An arginine on a strand of the target, an Aeromonas lysozyme, stood out at this site, where an 84-residue minibinder paired one of its own strands with the target's backbone. All structures and outcomes here were computed, and none rests on a binding measurement.

Target: MSLTENIKSGEGTKEYQRHIGTFDNGMFLRYKDSLGYWTIGYGHLIKPNESYTRITEDKAEEFLMMDIEQAKRGAIAIHGPMFHKVSPRIQNLLIEMVFQLGEDTARTFRRFNAALAEGDYDQAARELVSSRWYKQTPNRVKGHIDTLINQR

Starting binder: MSEAVRAALQRAFDDIVREFEKNPRAAGGLAEKLLPSNIRLLAEAISPDLNTLTLEVEVGDYIVTLTYDRRTGTSSMKVREKPR

Here is the predicted structure of the unmutated complex.
């Protein structure tokens, strides 16, 4: 499954959002996330200087692409040259981590980040197993743990 | 963007503004009903104080941002080329 498909699945697909009422008549409607922040489309946080109430599918895709690029820049800032040396599956894992948690929070995973820098994918997986991130979103993080364990 | 297309878009926006003034809280969805078929809505924004309506639309190769401010009674139109 592609990076964008994984993020849409985690943030709410169009079909899921149609079912719960945040996608209607061809438009995504803004909603409050679990922390009370205004959100629209595929996990896009509405910035303080934005007042979006409704956006089309094309606009939601545009925001997703921009937010992924921002998450990728954050992952590169955290991991430096190592980001470019790991496999595409690991790169996507690091991008998804920053997308979901934000750059500042992802940076605090110091033991996980250190294990990756040493190429110790088994230790990186163990650090995710013991994390609060795993406790809070176990199905998503289990996929990442499996990716680390299955280094082919 | 041609002057004729710009004028048509302004007329459609004026109609949307007229309906927005009648009931700003119920203004969601007006653009889909009132925009000409050759103009596609991309985004709608209504400020929390209900004083500002902004539409982002696609017209041919252009993206147009239309803003109306109830406090001043003025509209603006900003045109840019679509990214390729």
């Amino acid at each position: 499954m592609s990076l964008t498909e994984n993020i849409k699945s985690g943030e709410g697909t169009k079909e899921y959002q149609r079912h719960i009422g945040t996608f209607d008549n061809g438009m995504f409607l803004r909603y409050k996330d679990s922390l009370g922040y205004w959100t629209i489309g595929y996990g896009h946080l509405i910035k303080p200087n934005e007042s979006y109430t409704r956006i089309t599918e094309d606009k939601a895709e545009e925001f997703l692409m921009m937010d992924i690029e921002q998450a990728k820049r954050g992952a590169i800032a955290i991991h430096g040259p190592m980001f470019h040396k790991v496999s595409p599956r690991i790169q996507n894992l690091l991008i998804e981590m920053v997308f979901q948690l934000g750059e500042d929070t992802a940076r605090t995973f110091r033991r996980f980040n250190a294990a990756l820098a040493e190429g110790d994918y088994d230790q990186a997986a163990r650090e995710l197993v013991s994390s609060r991130w795993y406790k809070q979103t176990p199905n998503r993080v289990k996929g990442h743990i499996d990716t680390l364990i299955n280094q082919r | 963007m041609s002057e004729a297309v710009r004028a048509a878009l302004q007329r459609a926006f004026d109609d949307i503004v007229r309906e927005f003034e009648k009931n700003p809280r119920a203004a969601g969805g007006l653009a889909e009903k009132l925009l000409p078929s050759n103009i596609r809505l991309l985004a709608e924004a209504i400020s929390p104080d209900l004083n500002t309506l902004t539409l982002e639309v696609e017209v041919g190769d252009y993206i147009v941002t239309l803003t109306y401010d109830r406090r001043t009674g003025t509209s603006s139109m900003k045109v840019r080329e679509k990214p390729r």

That arginine, R54, formed salt bridges with the binder's E32 and E44. The binder's first strand, including positions 40 to 46, ran along the target's S51 to T56, near its M27, D58 and K59.

## Round 1: position 27

The change was A to S at position 27, in a binder loop with no steady target contact. Taken on its own, it appeared binding-neutral in the prediction and was not kept. Serine made no steady contact either.

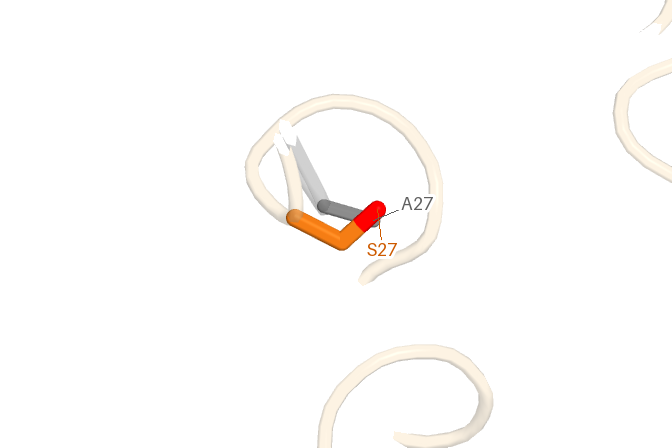
A to S at position 27, with no target residue near enough to draw; close-ups show old side chains gray, new ones orange and target residues blue. These views use one predicted model apiece and draw its polar contacts as dashes; some don't hold up in repeat predictions, and the text doesn't count them.

## Round 2: positions 32 and 45

E to Q at position 32, in the second helix, came with A to S at position 45. The glutamate had paired with the target's R54, and the alanine had rested against its S51 and Y52. The pair was predicted to favor complex formation strongly, and both were kept.

Q32 hydrogen-bonded to the target's N25 backbone and lay against its M27, while S45 still touched its S51. The binder's I46 gained contact with the target's T53, and its R80 no longer sat near the like-charged target K59. An amide can donate hydrogen bonds that a carboxylate cannot, which may have helped, but neither change was tried alone.

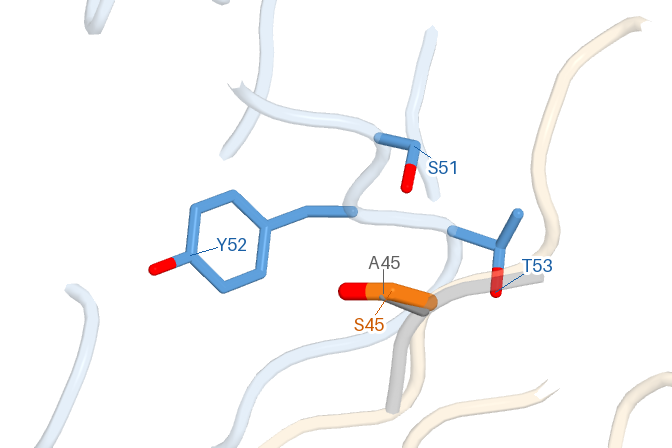
A to S at position 45, with the target's S51, Y52 and T53.

## Round 3: positions 19 and 68

E to K at position 19, in the first helix, joined Y to H at position 68, in the third strand. Neither old residue steadily touched the target. Relative to the best design so far, the pair improved predicted binding and was carried forward. The new residues made no steady contact either, leaving the gain unexplained.

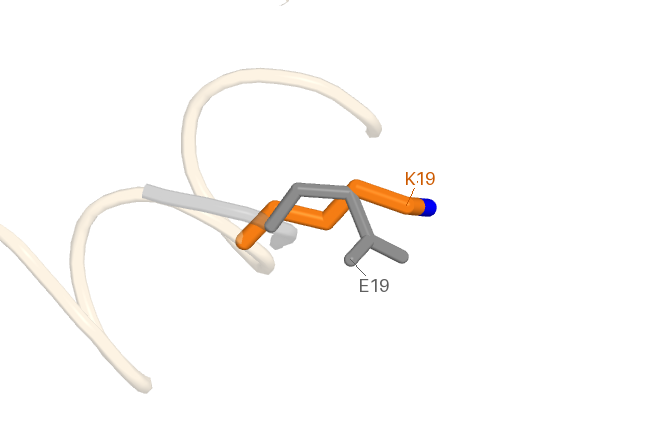
E to K at position 19, with no target residue near enough to draw.

## Round 4: position 42

The change was L to I at position 42, whose backbone hydrogen-bonded to the target's T56. The variant was predicted to outperform the best design so far and replaced it. I42 retained the backbone pairing and added packing against the target's K59. That contact, or isoleucine's preference for strands, may explain the gain.

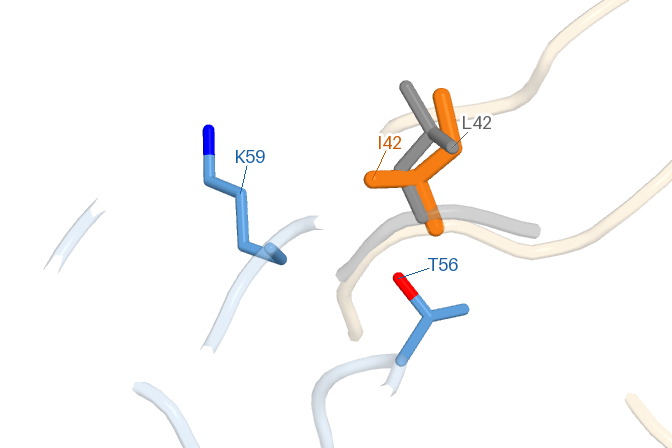
L to I at position 42, with the target's T56 and K59.

## Round 5: positions 43 and 46

A to E at position 43 came with I to V at position 46. The alanine had touched the target's Y52; the isoleucine had paired with its S51 backbone and leaned on its T53. Together they appeared to disfavor predicted binding strongly and were dropped. No reliable complex emerged. A charge beside the tyrosine may have been costly, though the two effects could not be separated.

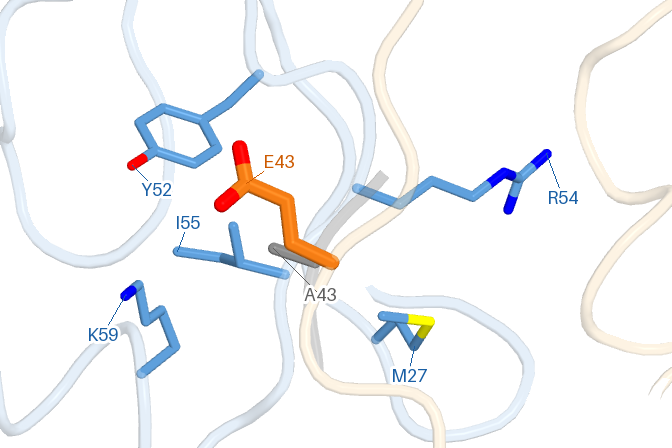
A to E at position 43, laid onto the earlier design's pose, with the target's M27, Y52, R54, I55 and K59.

## Round 6: position 43

A to G at position 43 removed the methyl group that met the target's Y52. This was predicted to disfavor complex formation strongly and was dropped. Glycine only grazed the target's M27, R54 and I55, probably leaving a gap and loosening the strand.

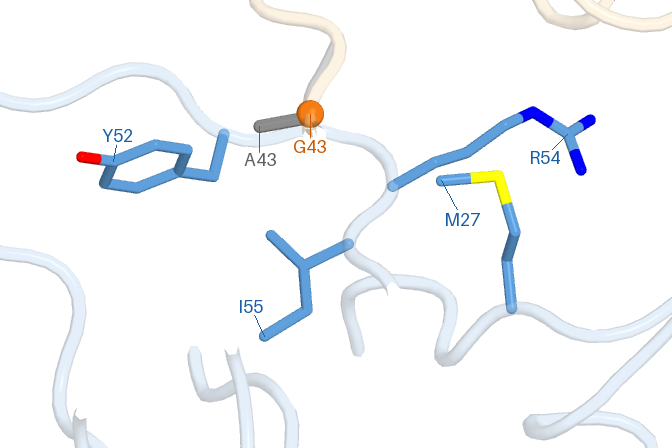
A to G at position 43, with the target's M27, Y52, R54 and I55.

## Round 7: positions 23 and 45

N to D at position 23, a loop residue without steady target contact, accompanied S to A at position 45, which touched the target's S51. The pair made a poorer predicted binder and was set aside. D23 made no steady contact and A45 still met the target's S51, so the contacts did not explain the loss.

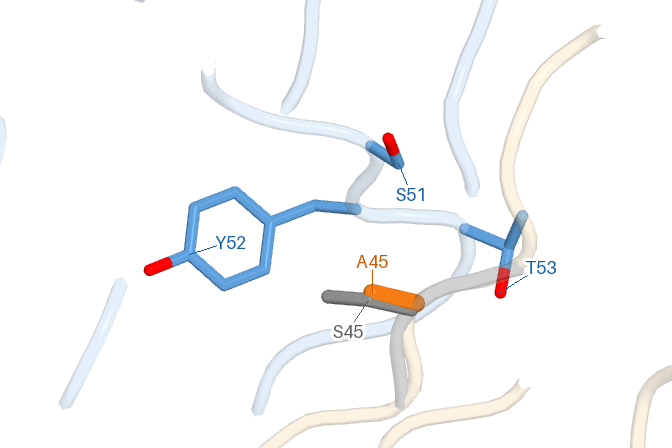
S to A at position 45, with the target's S51, Y52 and T53.

## Round 8: positions 28 and 29

G to Q at position 28 and G to P at position 29 replaced two loop glycines that brushed the target's R54. The variant's computed performance fell far below the best design so far, and it was discarded. Q28 made a backbone hydrogen bond with that arginine and P29 grazed it, but the binder's Q32 lost a hydrogen bond it had by then formed to R54. The loop may have needed glycine's flexibility.

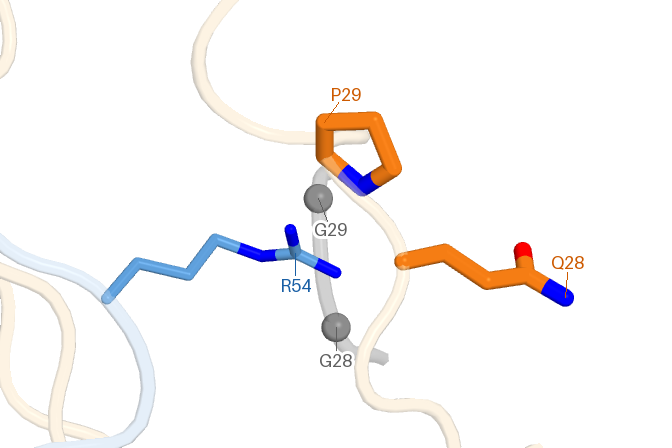
G to Q at position 28 and G to P at position 29, with the target's R54.

## Round 9: positions 42 and 43

I to H at position 42 came with A to I at position 43. The old residues had contacted the target's T56 and K59, and its Y52, respectively. Together the changes appeared highly unfavorable for modelled binding and were dropped.

H42 retained those contacts, I43 reached the target's Y52, I55 and K59, and the binder's L41 gained a backbone hydrogen bond with the target's T56. However, the binder's Q32 lost both hydrogen bonds and its I46 lost backbone pairing. The added bulk may have shifted the strand.

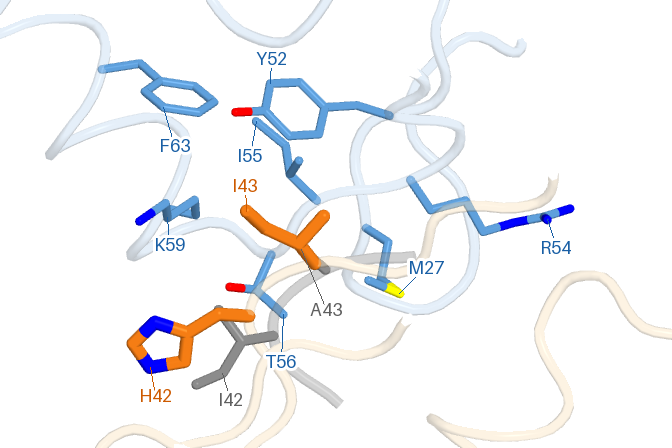
I to H at position 42 and A to I at position 43, with target residues including Y52, I55, T56 and K59.

## Round 10: positions 28 and 56

G to A at position 28, which skimmed the target's R54, joined E to N at position 56, whose glutamate on the second strand paired with the target's K59. The pair was predicted to hinder complex formation greatly and was dropped. A28 still skimmed the arginine, while N56 had no steady contact. The lost salt bridge, a stiffer loop or both could account for this.

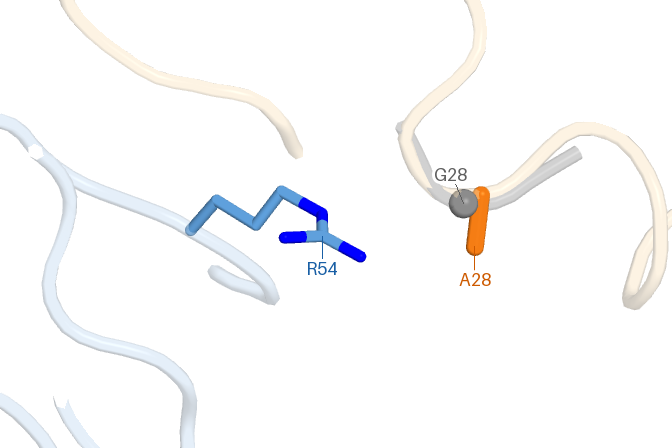
G to A at position 28, with the target's R54.

## Round 11: positions 44 and 46

E to D at position 44 came with I to N at position 46. The glutamate had hydrogen-bonded to the target's T53 and R54 and formed a salt bridge with the latter; the isoleucine had held its S51 and T53. The result was a much poorer predicted binder, not kept. No dependable pose was found. Both new residues suit strands poorly, and the shorter aspartate may have missed the arginine.

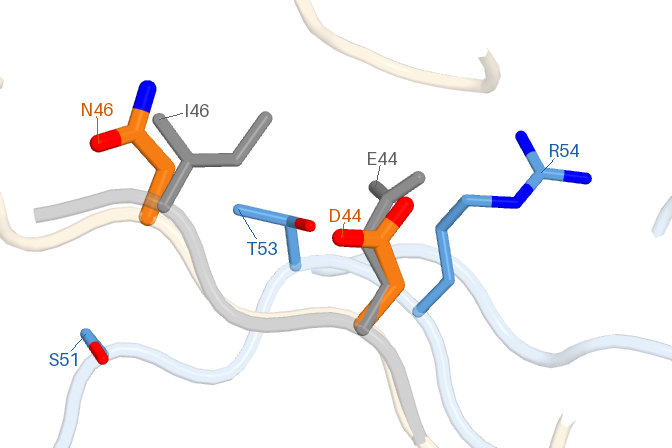
E to D at position 44 and I to N at position 46, with the target's S51, T53 and R54.

## Round 12: positions 44 and 46

E to D at position 44 was now paired with I to M at position 46, altering the same residues facing the target's S51, T53 and R54. The variant fared far worse in prediction than the best design so far and was discarded. Its placement was again uncertain despite a hydrophobic residue at 46, which cast suspicion on the aspartate without isolating it.

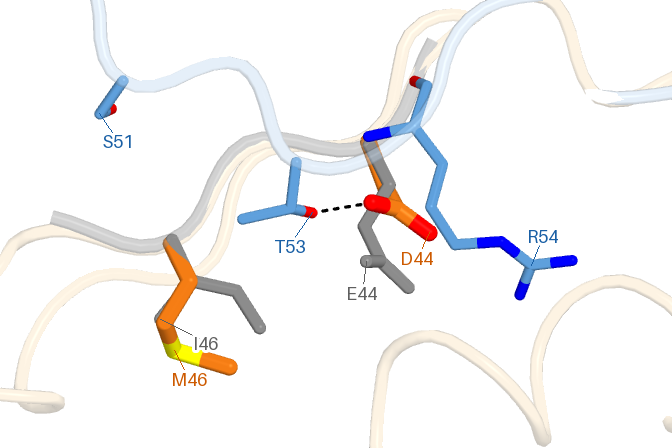
E to D at position 44 and I to M at position 46, with the target's S51, T53 and R54.

## Round 13: positions 29 and 41

G to Y at position 29, which grazed the target's R54, accompanied L to H at position 41, which lay against its M27. Together they appeared to disfavor computed binding heavily and were dropped. No credible complex was modelled. Crowding in the loop or lost hydrophobic packing could have been responsible.

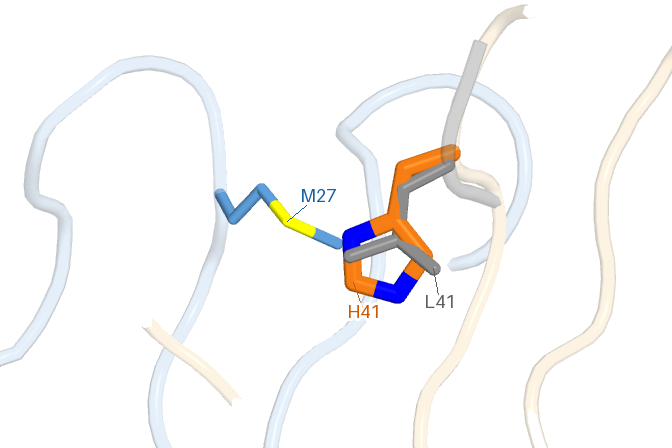
L to H at position 41, with the target's M27.

## Round 14: position 29

G to D at position 29 altered a glycine in only glancing contact with the target's R54. It was predicted to disfavor complex formation and was not kept. D29 formed a salt bridge with R54, but the binder's Q32 lost its hydrogen bond to that arginine and E44 its salt bridge. The new charge apparently competed with existing partners.

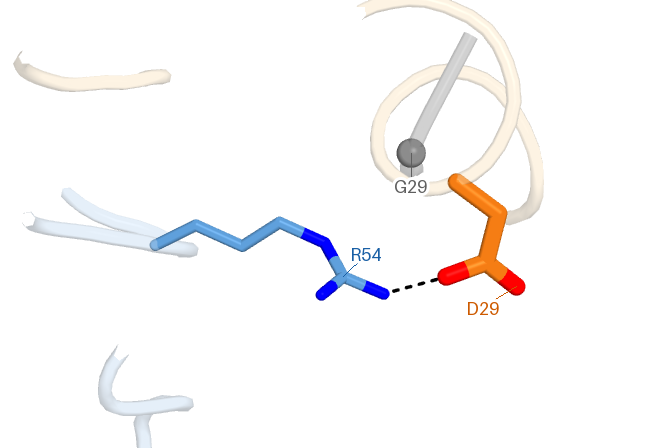
G to D at position 29, with the target's R54.

## Round 15: position 32

Q to N at position 32 shortened a side chain that hydrogen-bonded to the target's N25 backbone and R54 and touched its M27. This made a poorer predicted binder and was dropped. Asparagine scarcely reached any of the three, suggesting that the amide needed glutamine's length.

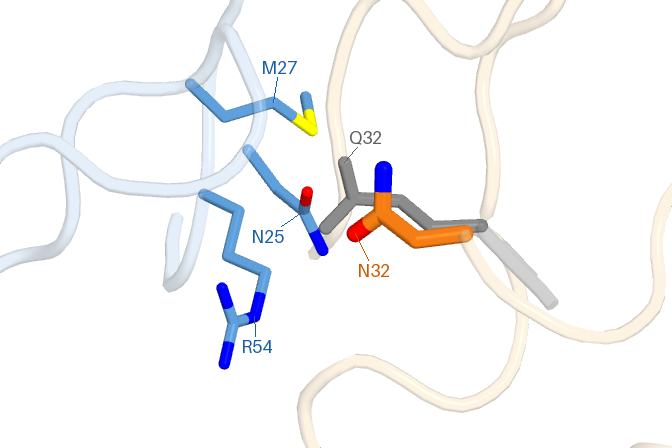
Q to N at position 32, with the target's N25, M27 and R54.

## Round 16: position 43

A to D at position 43 replaced the alanine against the target's Y52. The variant's predicted performance was far below the best design so far, and it was discarded. It yielded no reliable pose, plausibly because a carboxylate was costly to bury there and weakened the strand.

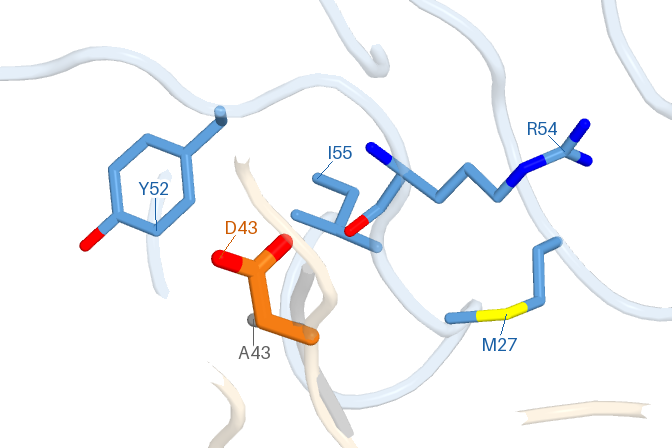
A to D at position 43, laid onto the earlier design's pose, with the target's M27, Y52, R54 and I55.

## Round 17: position 46

The change was I to M at position 46, which contacted the target's S51 backbone and T53. On its own, it appeared to disfavor predicted binding and was not kept. Methionine preserved both contacts, though the binder's Q32 lost its bond to the target's R54. Branched isoleucine may have held the strand more firmly.

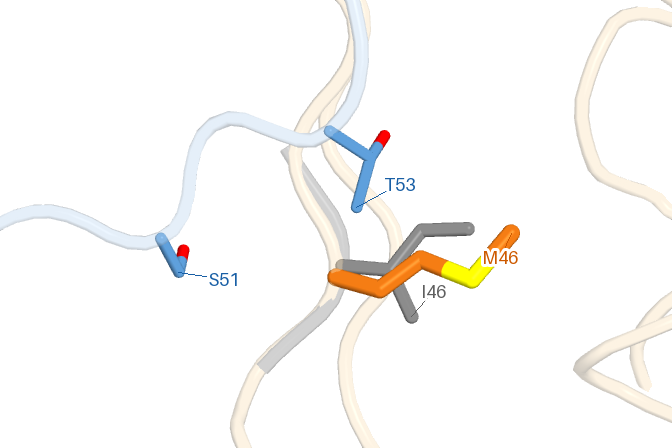
I to M at position 46, with the target's S51 and T53.

## Round 18: position 43

A to Q at position 43 lengthened the side chain facing the target's Y52. It was expected to disfavor complex formation and was dropped. Glutamine touched the target's Y52 and I55, but the binder's E56 lost its salt bridge to the target's K59. As with the other replacements, the space seemed best fitted to a methyl group.

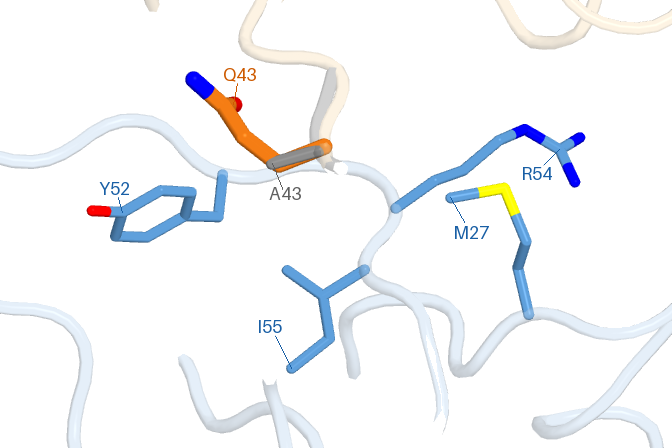
A to Q at position 43, with the target's M27, Y52, R54 and I55.

## Round 19: positions 40 and 42

R to E at position 40, which paired with the target's D58, came with I to H at position 42, which met its T56 and K59. The pair made a much poorer predicted binder and was dropped. E40 faced the like-charged D58, H42 kept backbone pairing but no longer packed against K59, and the binder's Q32 lost its bond to the target's R54. Repulsion probably contributed, though it was not isolated.

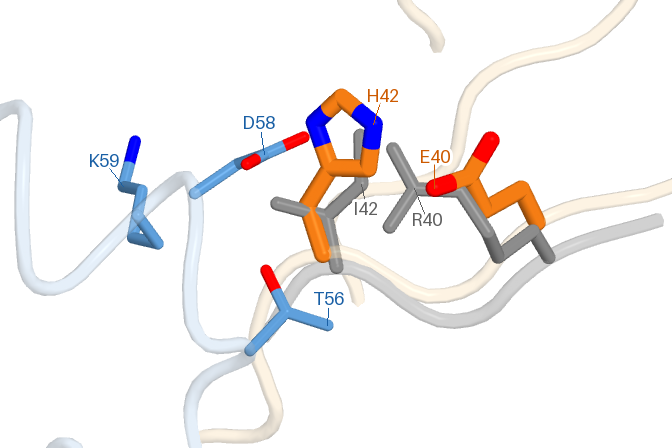
R to E at position 40 and I to H at position 42, with the target's T56, D58 and K59.

## What the predictions favor

The best design overall came from round 4, carrying K19, Q32, I42, S45 and H68. It had a confidently modelled interface and far better predicted binding than the start.

Final binder: MSEAVRAALQRAFDDIVRKFEKNPRAAGGLAQKLLPSNIRLIAESISPDLNTLTLEVEVGDYIVTLTHDRRTGTSSMKVREKPR

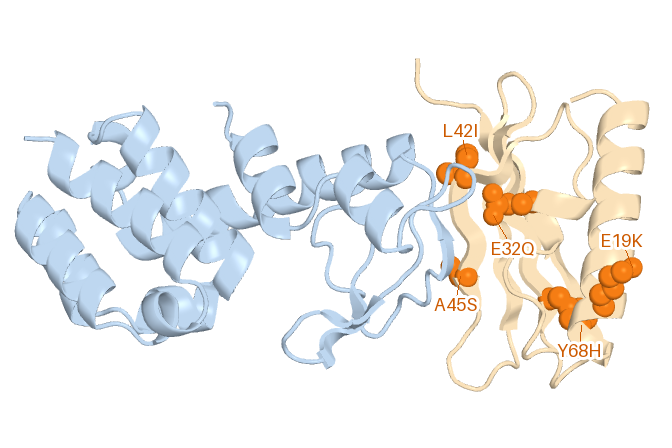
The final complex, target pale blue and binder pale orange, with side chains that differ from the start as orange spheres.

The predictions favored a binder strand paired through positions 42, 44 and 46 with the target's backbone from S51 to T56. Single changes supported isoleucine at 42 and 46, alanine at 43 against the target's Y52, glycine at 29, and glutamine at 32, long enough to reach the target's N25, M27 and R54.

Support was less direct for the binder's G28, hydrophobic L41 and small S45, and for its R40, E44 and E56, which complemented the target's D58, R54 and K59, respectively. All were changed only in pairs. The predictions argued against glycine, charge or bulk at 43, shorter side chains at 32 and probably 44, and an extra acid at 29 competing for the target's R54.